Biochemist: What surface of the target does the binder cover?

Structural biologist: The target is a Corynebacterium protein with a peptidoglycan recognition protein family domain. The binder lies across helices, short strands and neighbouring loops, where hydrophobic side chains are bordered by charged ones. All structures and binding outcomes here are computer predictions, not measurements.

Biochemist: The target sequence is: MTWPPEYGAPACLTVHHTFIPSGKEPEYQHDWAAAVRGIYHFHSSSDNGGRGWGDIGYHLLIDPEGTVYQGRTTGAPGRAVFDPAAGSTGPRVVTAGHVYKANTGNIGVCLIGDFTSEPPTRAALDSLVTVLGVLCRELGLDPLGHVRYTNPASSVDLVQPTISGHHDWEPISEKPIECPGDRLWRRLPEVRESVAEILETEL

The starting 84-residue minibinder, our first reference, is: MNKLERLLIKFIAEAFGISPEEAERRVKEFFKESYGIDADNPEFRREFSLFLALLYNYVKHNPKSKDMTLEELLEAFKEVQESF

Predicted complex (target, then binder):
Amino acid sequence: MTWPPEYGAPACLTVHHTFIPSGKEPEYQHDWAAAVRGIYHFHSSSDNGGRGWGDIGYHLLIDPEGTVYQGRTTGAPGRAVFDPAAGSTGPRVVTAGHVYKANTGNIGVCLIGDFTSEPPTRAALDSLVTVLGVLCRELGLDPLGHVRYTNPASSVDLVQPTISGHHDWEPISEKPIECPGDRLWRRLPEVRESVAEILETEL
Amino acid sequence: MNKLERLLIKFIAEAFGISPEEAERRVKEFFKESYGIDADNPEFRREFSLFLALLYNYVKHNPKSKDMTLEELLEAFKEVQESF
């Protein structure tokens, strides 16, 4: 199955965690690129109970060593997040698959790890802050603010933090949302402040 | 380049023992060679800014970067980004 790129106006960013499906974790602990490929295969393929989407559902992934990987294709290899054809007509971001009913304009950033039991690494948090900082700056998003998120196709209309955790989307979910894990979730206020600080230093 | 981008370039330049001006030139040349985009074109400012942030994180958190030239690191980085 293939998942051709679609694009939408940027609205917000959502932070996730994920870990390698059971039975594959030990091999990947020292080769995080292989871990990302494993997540890609789980999302893109129907094999082994996978999602069958034809692509990975996050825009960006961050490993425990702080390396940031492109996920969801924009249609142009090596060019993450943004519509490669948008030019000067205003920013558009590729639609991914990481928040039920709320994927359009919502940039998904996933830290590799299980943050219900372990904290994120400093390296991953540092990279998260830098990436969110550049995205907020380039898209005119307020890291300490909120947005009214609307998606007419799914009838979603609610106020969310500009930088949300997946858990913030529980009001529109049919199921409880544990993601991004309590140990990362509790760090999001600190992440928002750190992003705001680097944007102030820029000015 | 904005101030954040200049700080990211300065970090990369220090990691490779070159001037910020030289690092900027070589990174932008690589970006153009790899993606066909002039980093000074305002239409693609966002793409270059994000590329630079991802590269910065790679340099900062990859201990192998000490043993490489800037161009060797840039190729390794590109391979990581395009392996999917």

Does the binder mutant Y35R/I37M/H61I/Q81N come out better or worse in the predictions?

Structural biologist: Far worse. Binder Q81 hydrogen-bonds to the backbone of target V68 and Q70, while the shorter asparagine reaches only Q70. I61 loses the histidine's bond to target S127, and R35 stops packing on target R79. Any of these could contribute, so the reference stays.

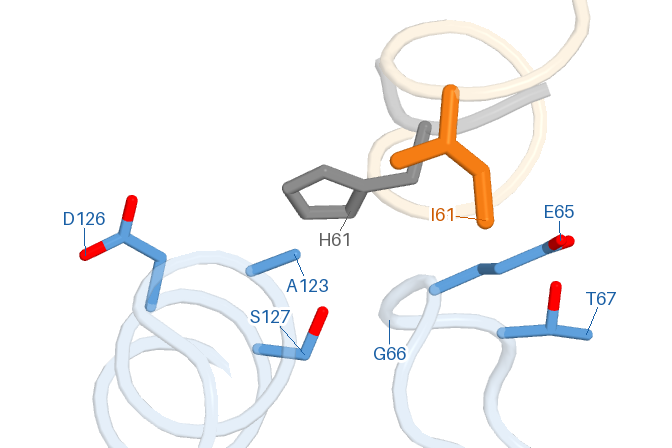
H61I near target E65, G66, T67 and S127, with the old side chain gray, the new one orange and target residues blue. Each close-up shows one of several predicted models, with close polar atoms joined by dashes; the description keeps to bonds found in a majority of the models.

Biochemist: Is L7Y/E47D predicted to help or harm binding?

Structural biologist: It helps, and this mutant becomes the reference. Y7 touches target L203, where leucine had no steady contact. The shorter D47 keeps the salt bridge to target R79 and packs against it instead of target F82. Their contributions can't be separated.

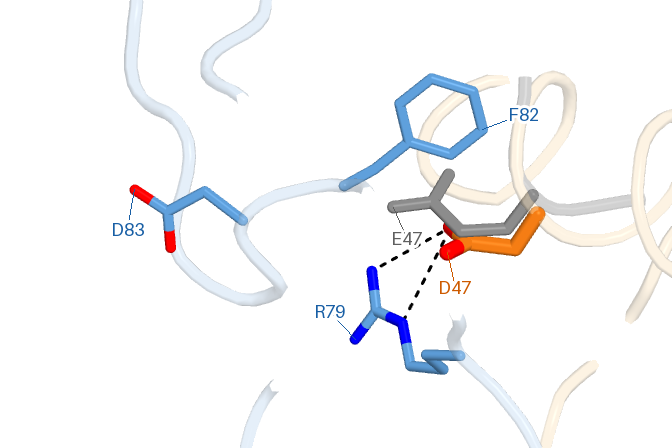
E47D beside target R79 and F82.

Biochemist: Does L4V/Y35H strengthen the modelled hold on the target?

Structural biologist: No, it weakens it, so we keep the reference. V4 touches target E202 instead of hydrophobic V134, and H35 shifts from target P77 and G78 to G78 and R79. Both smaller side chains may cover their hydrophobic partners less well.

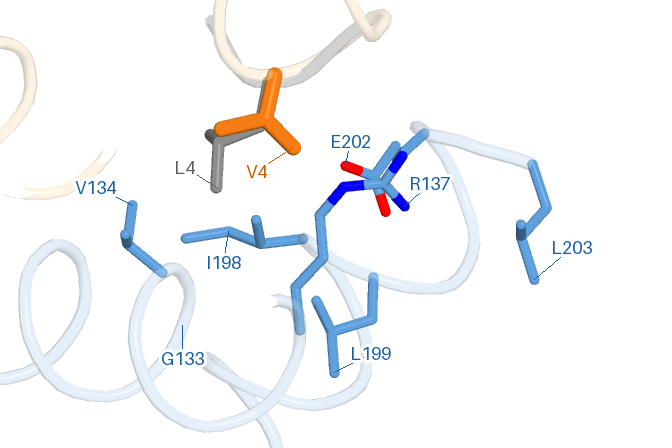
L4V near target V134 and E202.

Biochemist: How would you classify the predicted effect of N2T/L4K/E5V/A53V on affinity?

Structural biologist: Neutral, leaving the reference in place. T2 loses contact with target R137, and K4 leaves target V134 to sit near that arginine's like charge. However, V5 removes an acid near target E138, and V53 extends from target V134 to T130 and V131. Gains and losses may cancel.

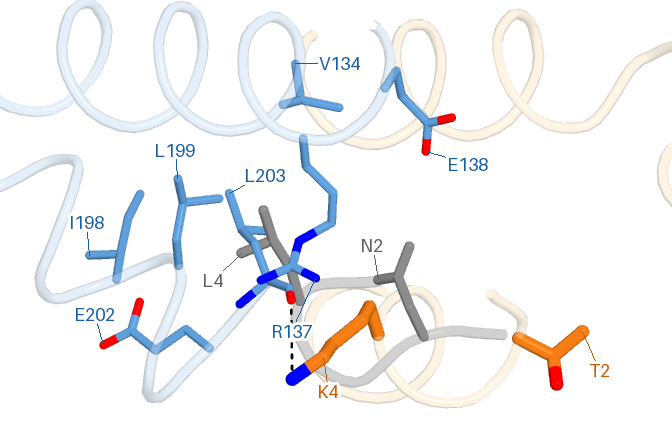
L4K/N2T near target V134, R137 and E138.

Biochemist: Is L8Y/L50F/L54F/Q81R neutral for computed binding?

Structural biologist: No, it's strongly detrimental and is dropped. Position 8 remains marginal, F50 adds target V134, and F54 adds target L60 and V131. But R81 loses the backbone bonds to target V68 and Q70. That loss, or crowding by the rings, could outweigh the extra packing.

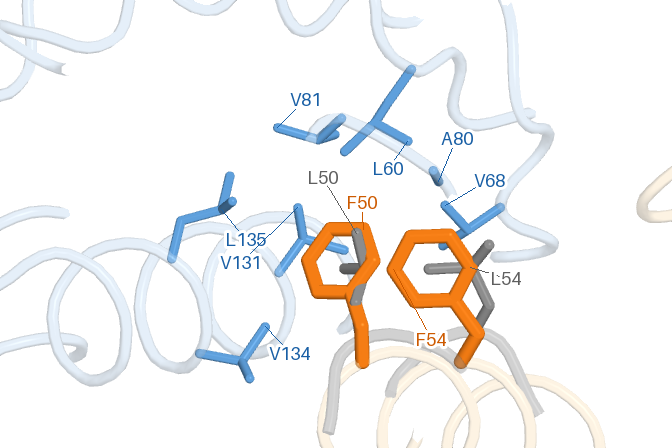
L50F/L54F among target L60, V68, V131, V134 and L135.

Biochemist: Is S49T/H61G expected to gain affinity?

Structural biologist: No, predicted affinity is about the same, as is our reference. T49 trades a hydrogen bond to target E138 for added packing on target V134. G61 gives up nearly all the histidine's contacts, including the bond to target S127, so those seem dispensable here.

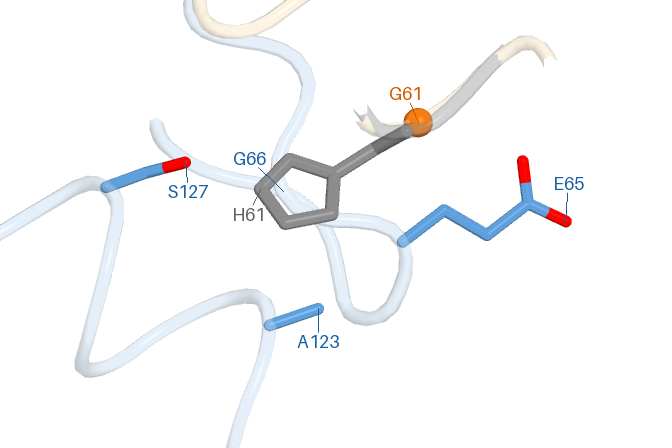
H61G beside target E65, G66, A123 and S127.

Biochemist: Does F44D/D47V/Y58F/F84L make a better or worse predicted binder?

Structural biologist: Neither, and it isn't adopted. V47 can't form a salt bridge with target R79, but D44 makes one where phenylalanine only packed, possibly compensating. F58 sits closer against target T67, while L84 keeps target V36 and Y69 but loses R37.

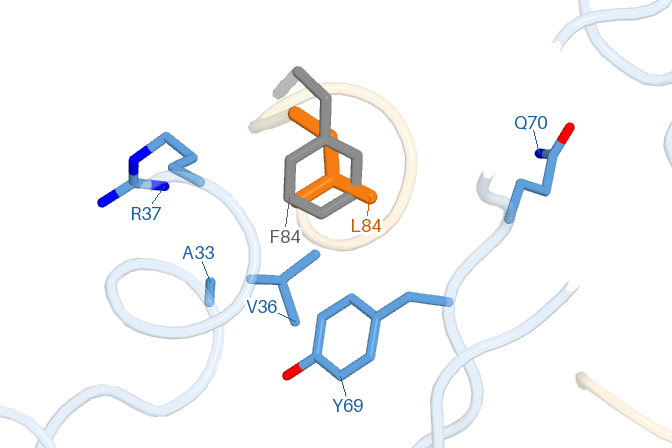
F84L near target V36, R37 and Y69.

Biochemist: And Y7E/F84Y, does that help or harm in the predictions?

Structural biologist: Neither, really, so the reference stands. E7 loses target L203. Y84 exchanges target Y69 for Y40 and hydrogen-bonds to the backbone of target Q70. Either these offset each other or neither matters much.

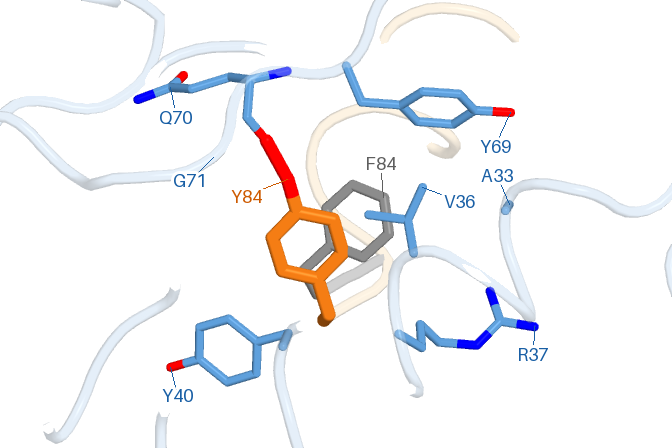
F84Y among target V36, R37, Y40, Y69 and Q70.

Biochemist: Should we expect a stronger hold from Y35N/R45K?

Structural biologist: No, predicted binding gets weaker, and we discard both changes. K45 keeps the salt bridge to target E138, whereas N35 leaves target P77 and G78 for R79. I suspect the missing tyrosine ring, since a small amide offers that loop little flat surface.

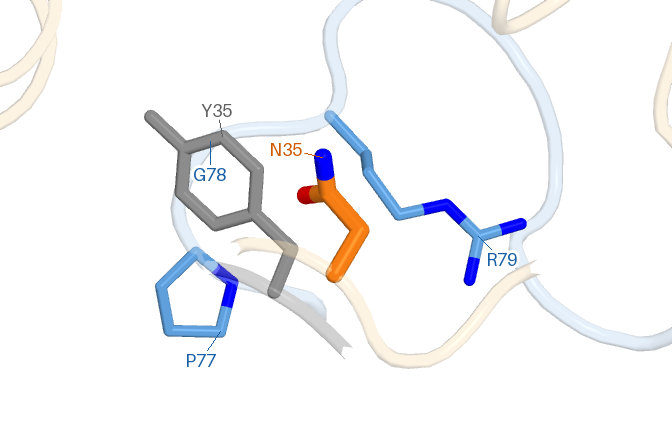
Y35N beside target P77, G78 and R79.

Biochemist: Is L4F/R45V/S49H/Y56W computed to be enhancing, neutral or detrimental?

Structural biologist: Detrimental, so nothing carries forward. F4 adds target T130 and L203 to V134, W56 stays on target T130, and the bulkier H49 still bonds to target E138. V45 loses the salt bridge to E138, but that also vanishes in the neutral mutant containing F44D. The contacts give no clear explanation.

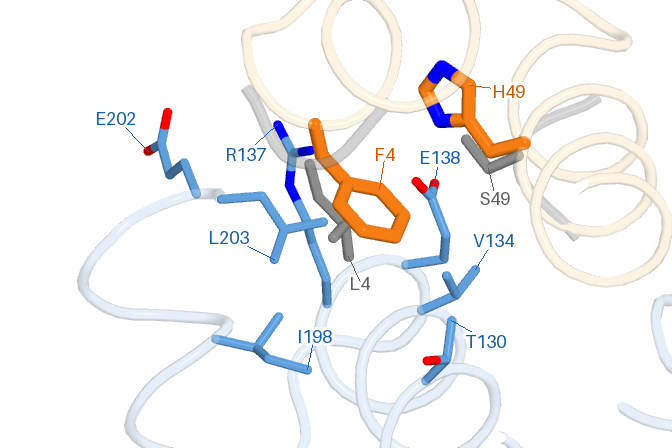
L4F/S49H near target T130, V134, E138 and L203.

Biochemist: Does L8I/F44Y/A53I/L54V leave predicted binding where it is?

Structural biologist: Yes, it's neutral, and the reference remains. I8 loses only glancing contacts, Y44 still packs on target R79, and V54 keeps target V68. Like valine earlier, I53 spreads from target V134 onto T130 and V131, suggesting room for a branched hydrophobic side chain.

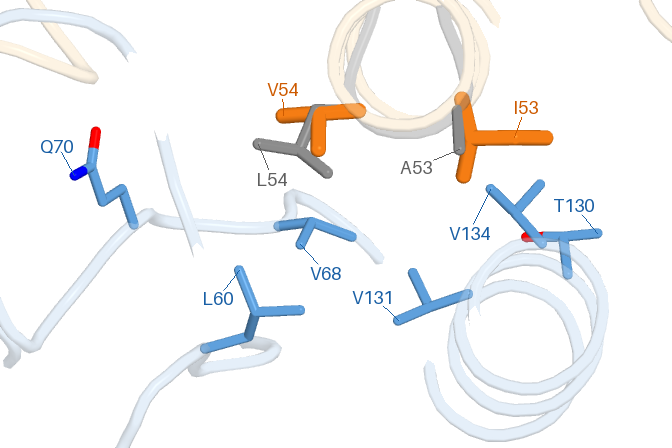
A53I/L54V against target V68, T130, V131 and V134.

Biochemist: Does K3R/Y35F gain any modelled affinity?

Structural biologist: No, it's essentially unchanged, so we stay with the reference. R3 loses lysine's salt bridge to target E202 but packs on it and on target L203. F35 covers target P77 and G78 as tyrosine does, suggesting the hydroxyl is unnecessary.

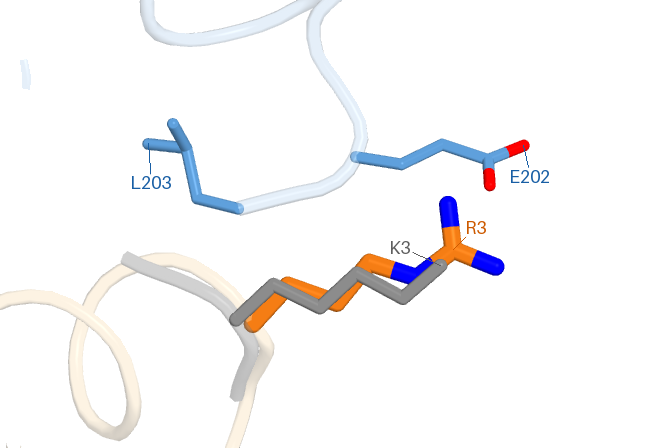
K3R beside target E202 and L203.

Biochemist: Would you assess Y35F/L50V as a better or worse binder, going by the predictions?

Structural biologist: It stays comparable and doesn't replace the reference. F35 again preserves the loop contacts. V50 retains target F82 but loses A80, V81 and L135, so leucine's full reach apparently isn't required.

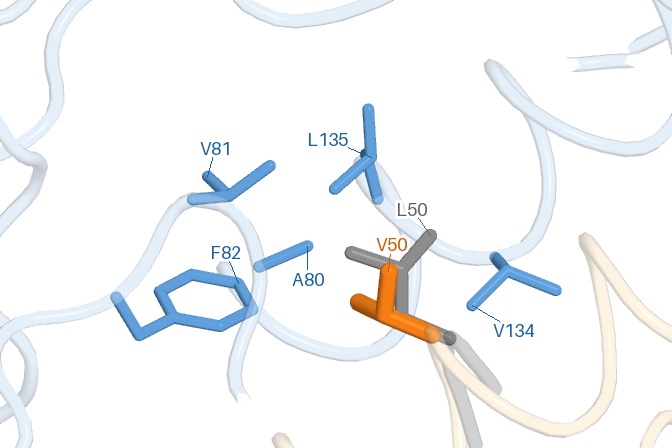
L50V near target A80, V81, F82 and L135.

Biochemist: Tell me plainly whether Y7F/F84W helps or harms predicted binding.

Structural biologist: Neither, and the reference holds. F7 loses target L203. W84 keeps phenylalanine's partners, adds target A33 and Y40, and bonds to the backbone of target Q70. That site seems to accommodate varied sizes without an evident reward.

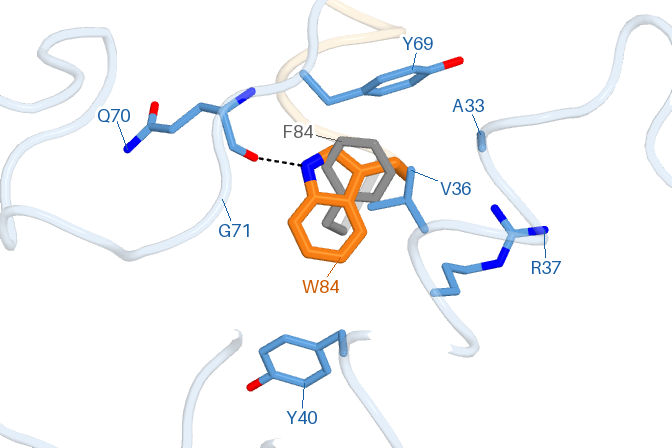
F84W among target A33, V36, R37, Y40, Y69 and Q70, with the old binder laid onto the new pose.

Biochemist: Is I37K/S49L predicted to tighten the binder's hold?

Structural biologist: No, it loosens it, and is set aside. K37 bonds to the backbone of target P77 but puts a positive charge beside target R79, where isoleucine packed. L49 loses serine's bond to target E138. The neutral threonine mutant also lacks that bond, so repulsion or leucine's bulk seems a likelier cause.

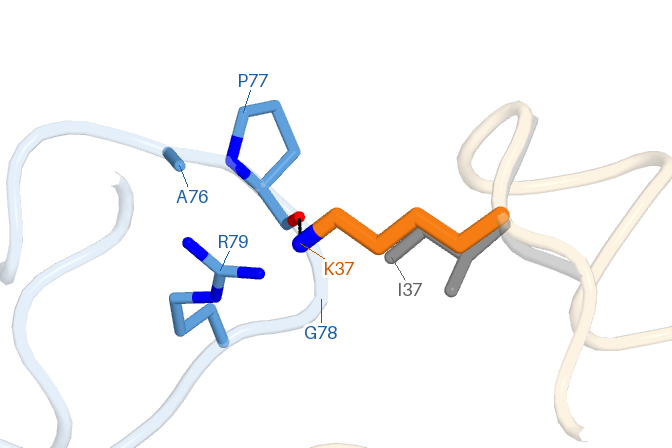
I37K beside target P77, G78 and R79.

Biochemist: How does E5Q/E29K/R45S/N57P rate for computed affinity?

Structural biologist: Enhancing, and it becomes the reference. Q5 removes an acid near target E138. S45 gives up a salt bridge to E138 but also removes a positive charge near target R137. Position 29 has no steady contact either way. P57 loses the hydrogen bond to target S127 while still packing on it and target V68, and binder A53 now reaches target V131. Less repulsion or a reseated helix might explain the gain, though proline usually strains helices and no change is isolated.

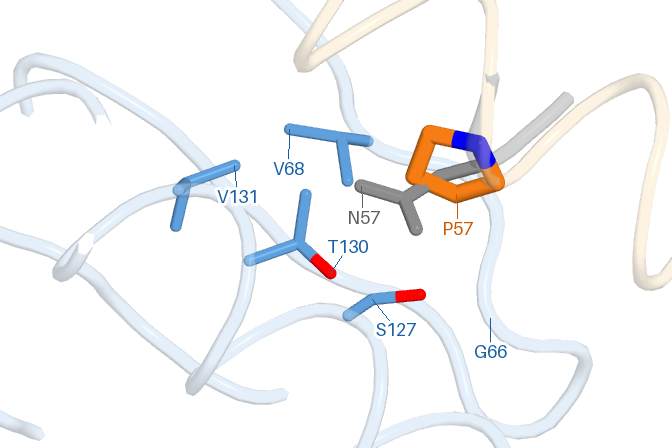
N57P near target V68, S127 and V131.

Biochemist: Is N2H/A53S/L54A/P57D neutral in the predictions?

Structural biologist: No, it's severely detrimental, and the reference stays. H2 adds a hydrogen bond to target E138, S53 one to the backbone of target V131, and D57 one to target S127. But D57 leaves target V68, and A54 offers that valine less surface than leucine. Polar groups and thinner packing plausibly suit this hydrophobic patch poorly. Binder Q81 also loses its bond to target Q70.

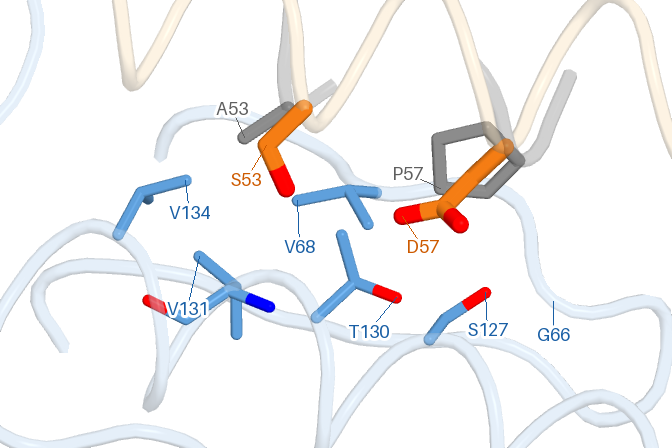
P57D/A53S near target V68, S127, V131 and V134.

Biochemist: Would R46D/D47N/L54F/Y58F raise the expected affinity?

Structural biologist: No, it reduces it, and isn't kept. D46 forms a salt bridge with target R92 but loses arginine's packing on target P91 and its bond to the backbone of target E138. N47 loses the salt bridge to target R79, and F58 its slight touch on target T67. F54 spreads beyond target V68 to L60, Y69 and Q70, while binder Q81 loses its Q70 bond, possibly through crowding.

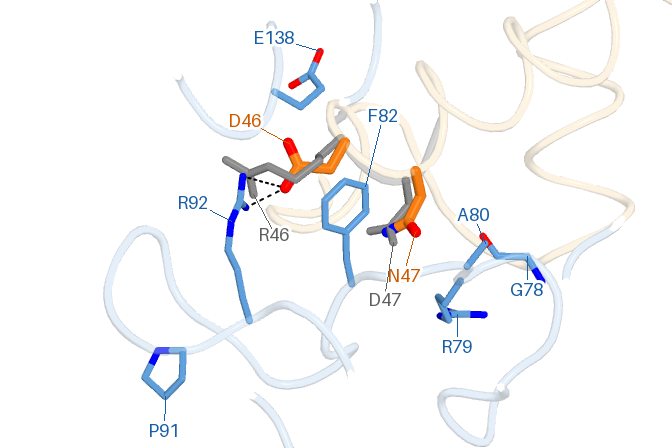
R46D/D47N near target R79, F82, P91, R92 and E138.

Biochemist: Which design is best overall?

Structural biologist: The one carrying E5Q/L7Y/E29K/R45S/E47D/N57P. It is predicted to bind far better than the start, with a confidently modelled interface.

Its sequence is: MNKLQRYLIKFIAEAFGISPEEAERRVKKFFKESYGIDADNPEFSRDFSLFLALLYPYVKHNPKSKDMTLEELLEAFKEVQESF

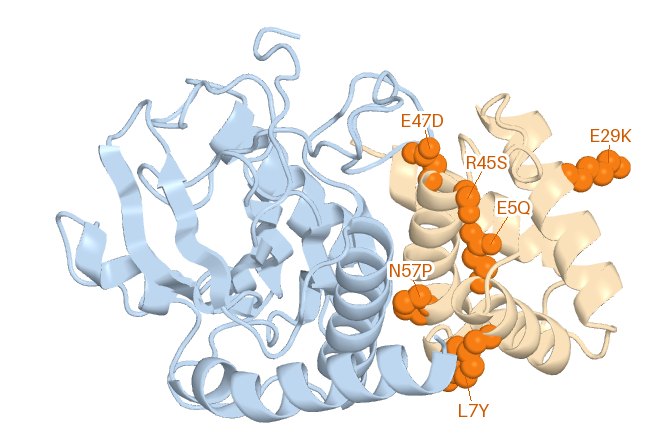
The whole final complex, with the target pale blue, the binder pale orange and side chains that differ from the start as orange spheres.

Biochemist: What does this target want from a binder?

Structural biologist: The predictions favor a largely hydrophobic helix face, with binder L50, A53, L54 and P57 covering target V68, F82, V131, V134 and L135. Valine is tolerated at binder positions 50, 53 and 54, whereas phenylalanine or alanine at 54, or serine at 53, appears only in poorer mutants.

Around that face, they favor tyrosine or phenylalanine at binder 35 against target P77 and G78, an acid near target R79, and a small serine or threonine at binder 49 beside target E138. Binder R46 and Q81 look worth keeping for their bonds to the target backbone. Binder 84 accepts leucine or various aromatics, and binder 7 and 61 seem forgiving.

Avoid crowding the hydrophobic patch or making it polar, and be wary of like charges near target R79, R137 and E138. Because every mutant combines changes, these preferences remain inferences, and extra contacts alone don't guarantee better predicted binding.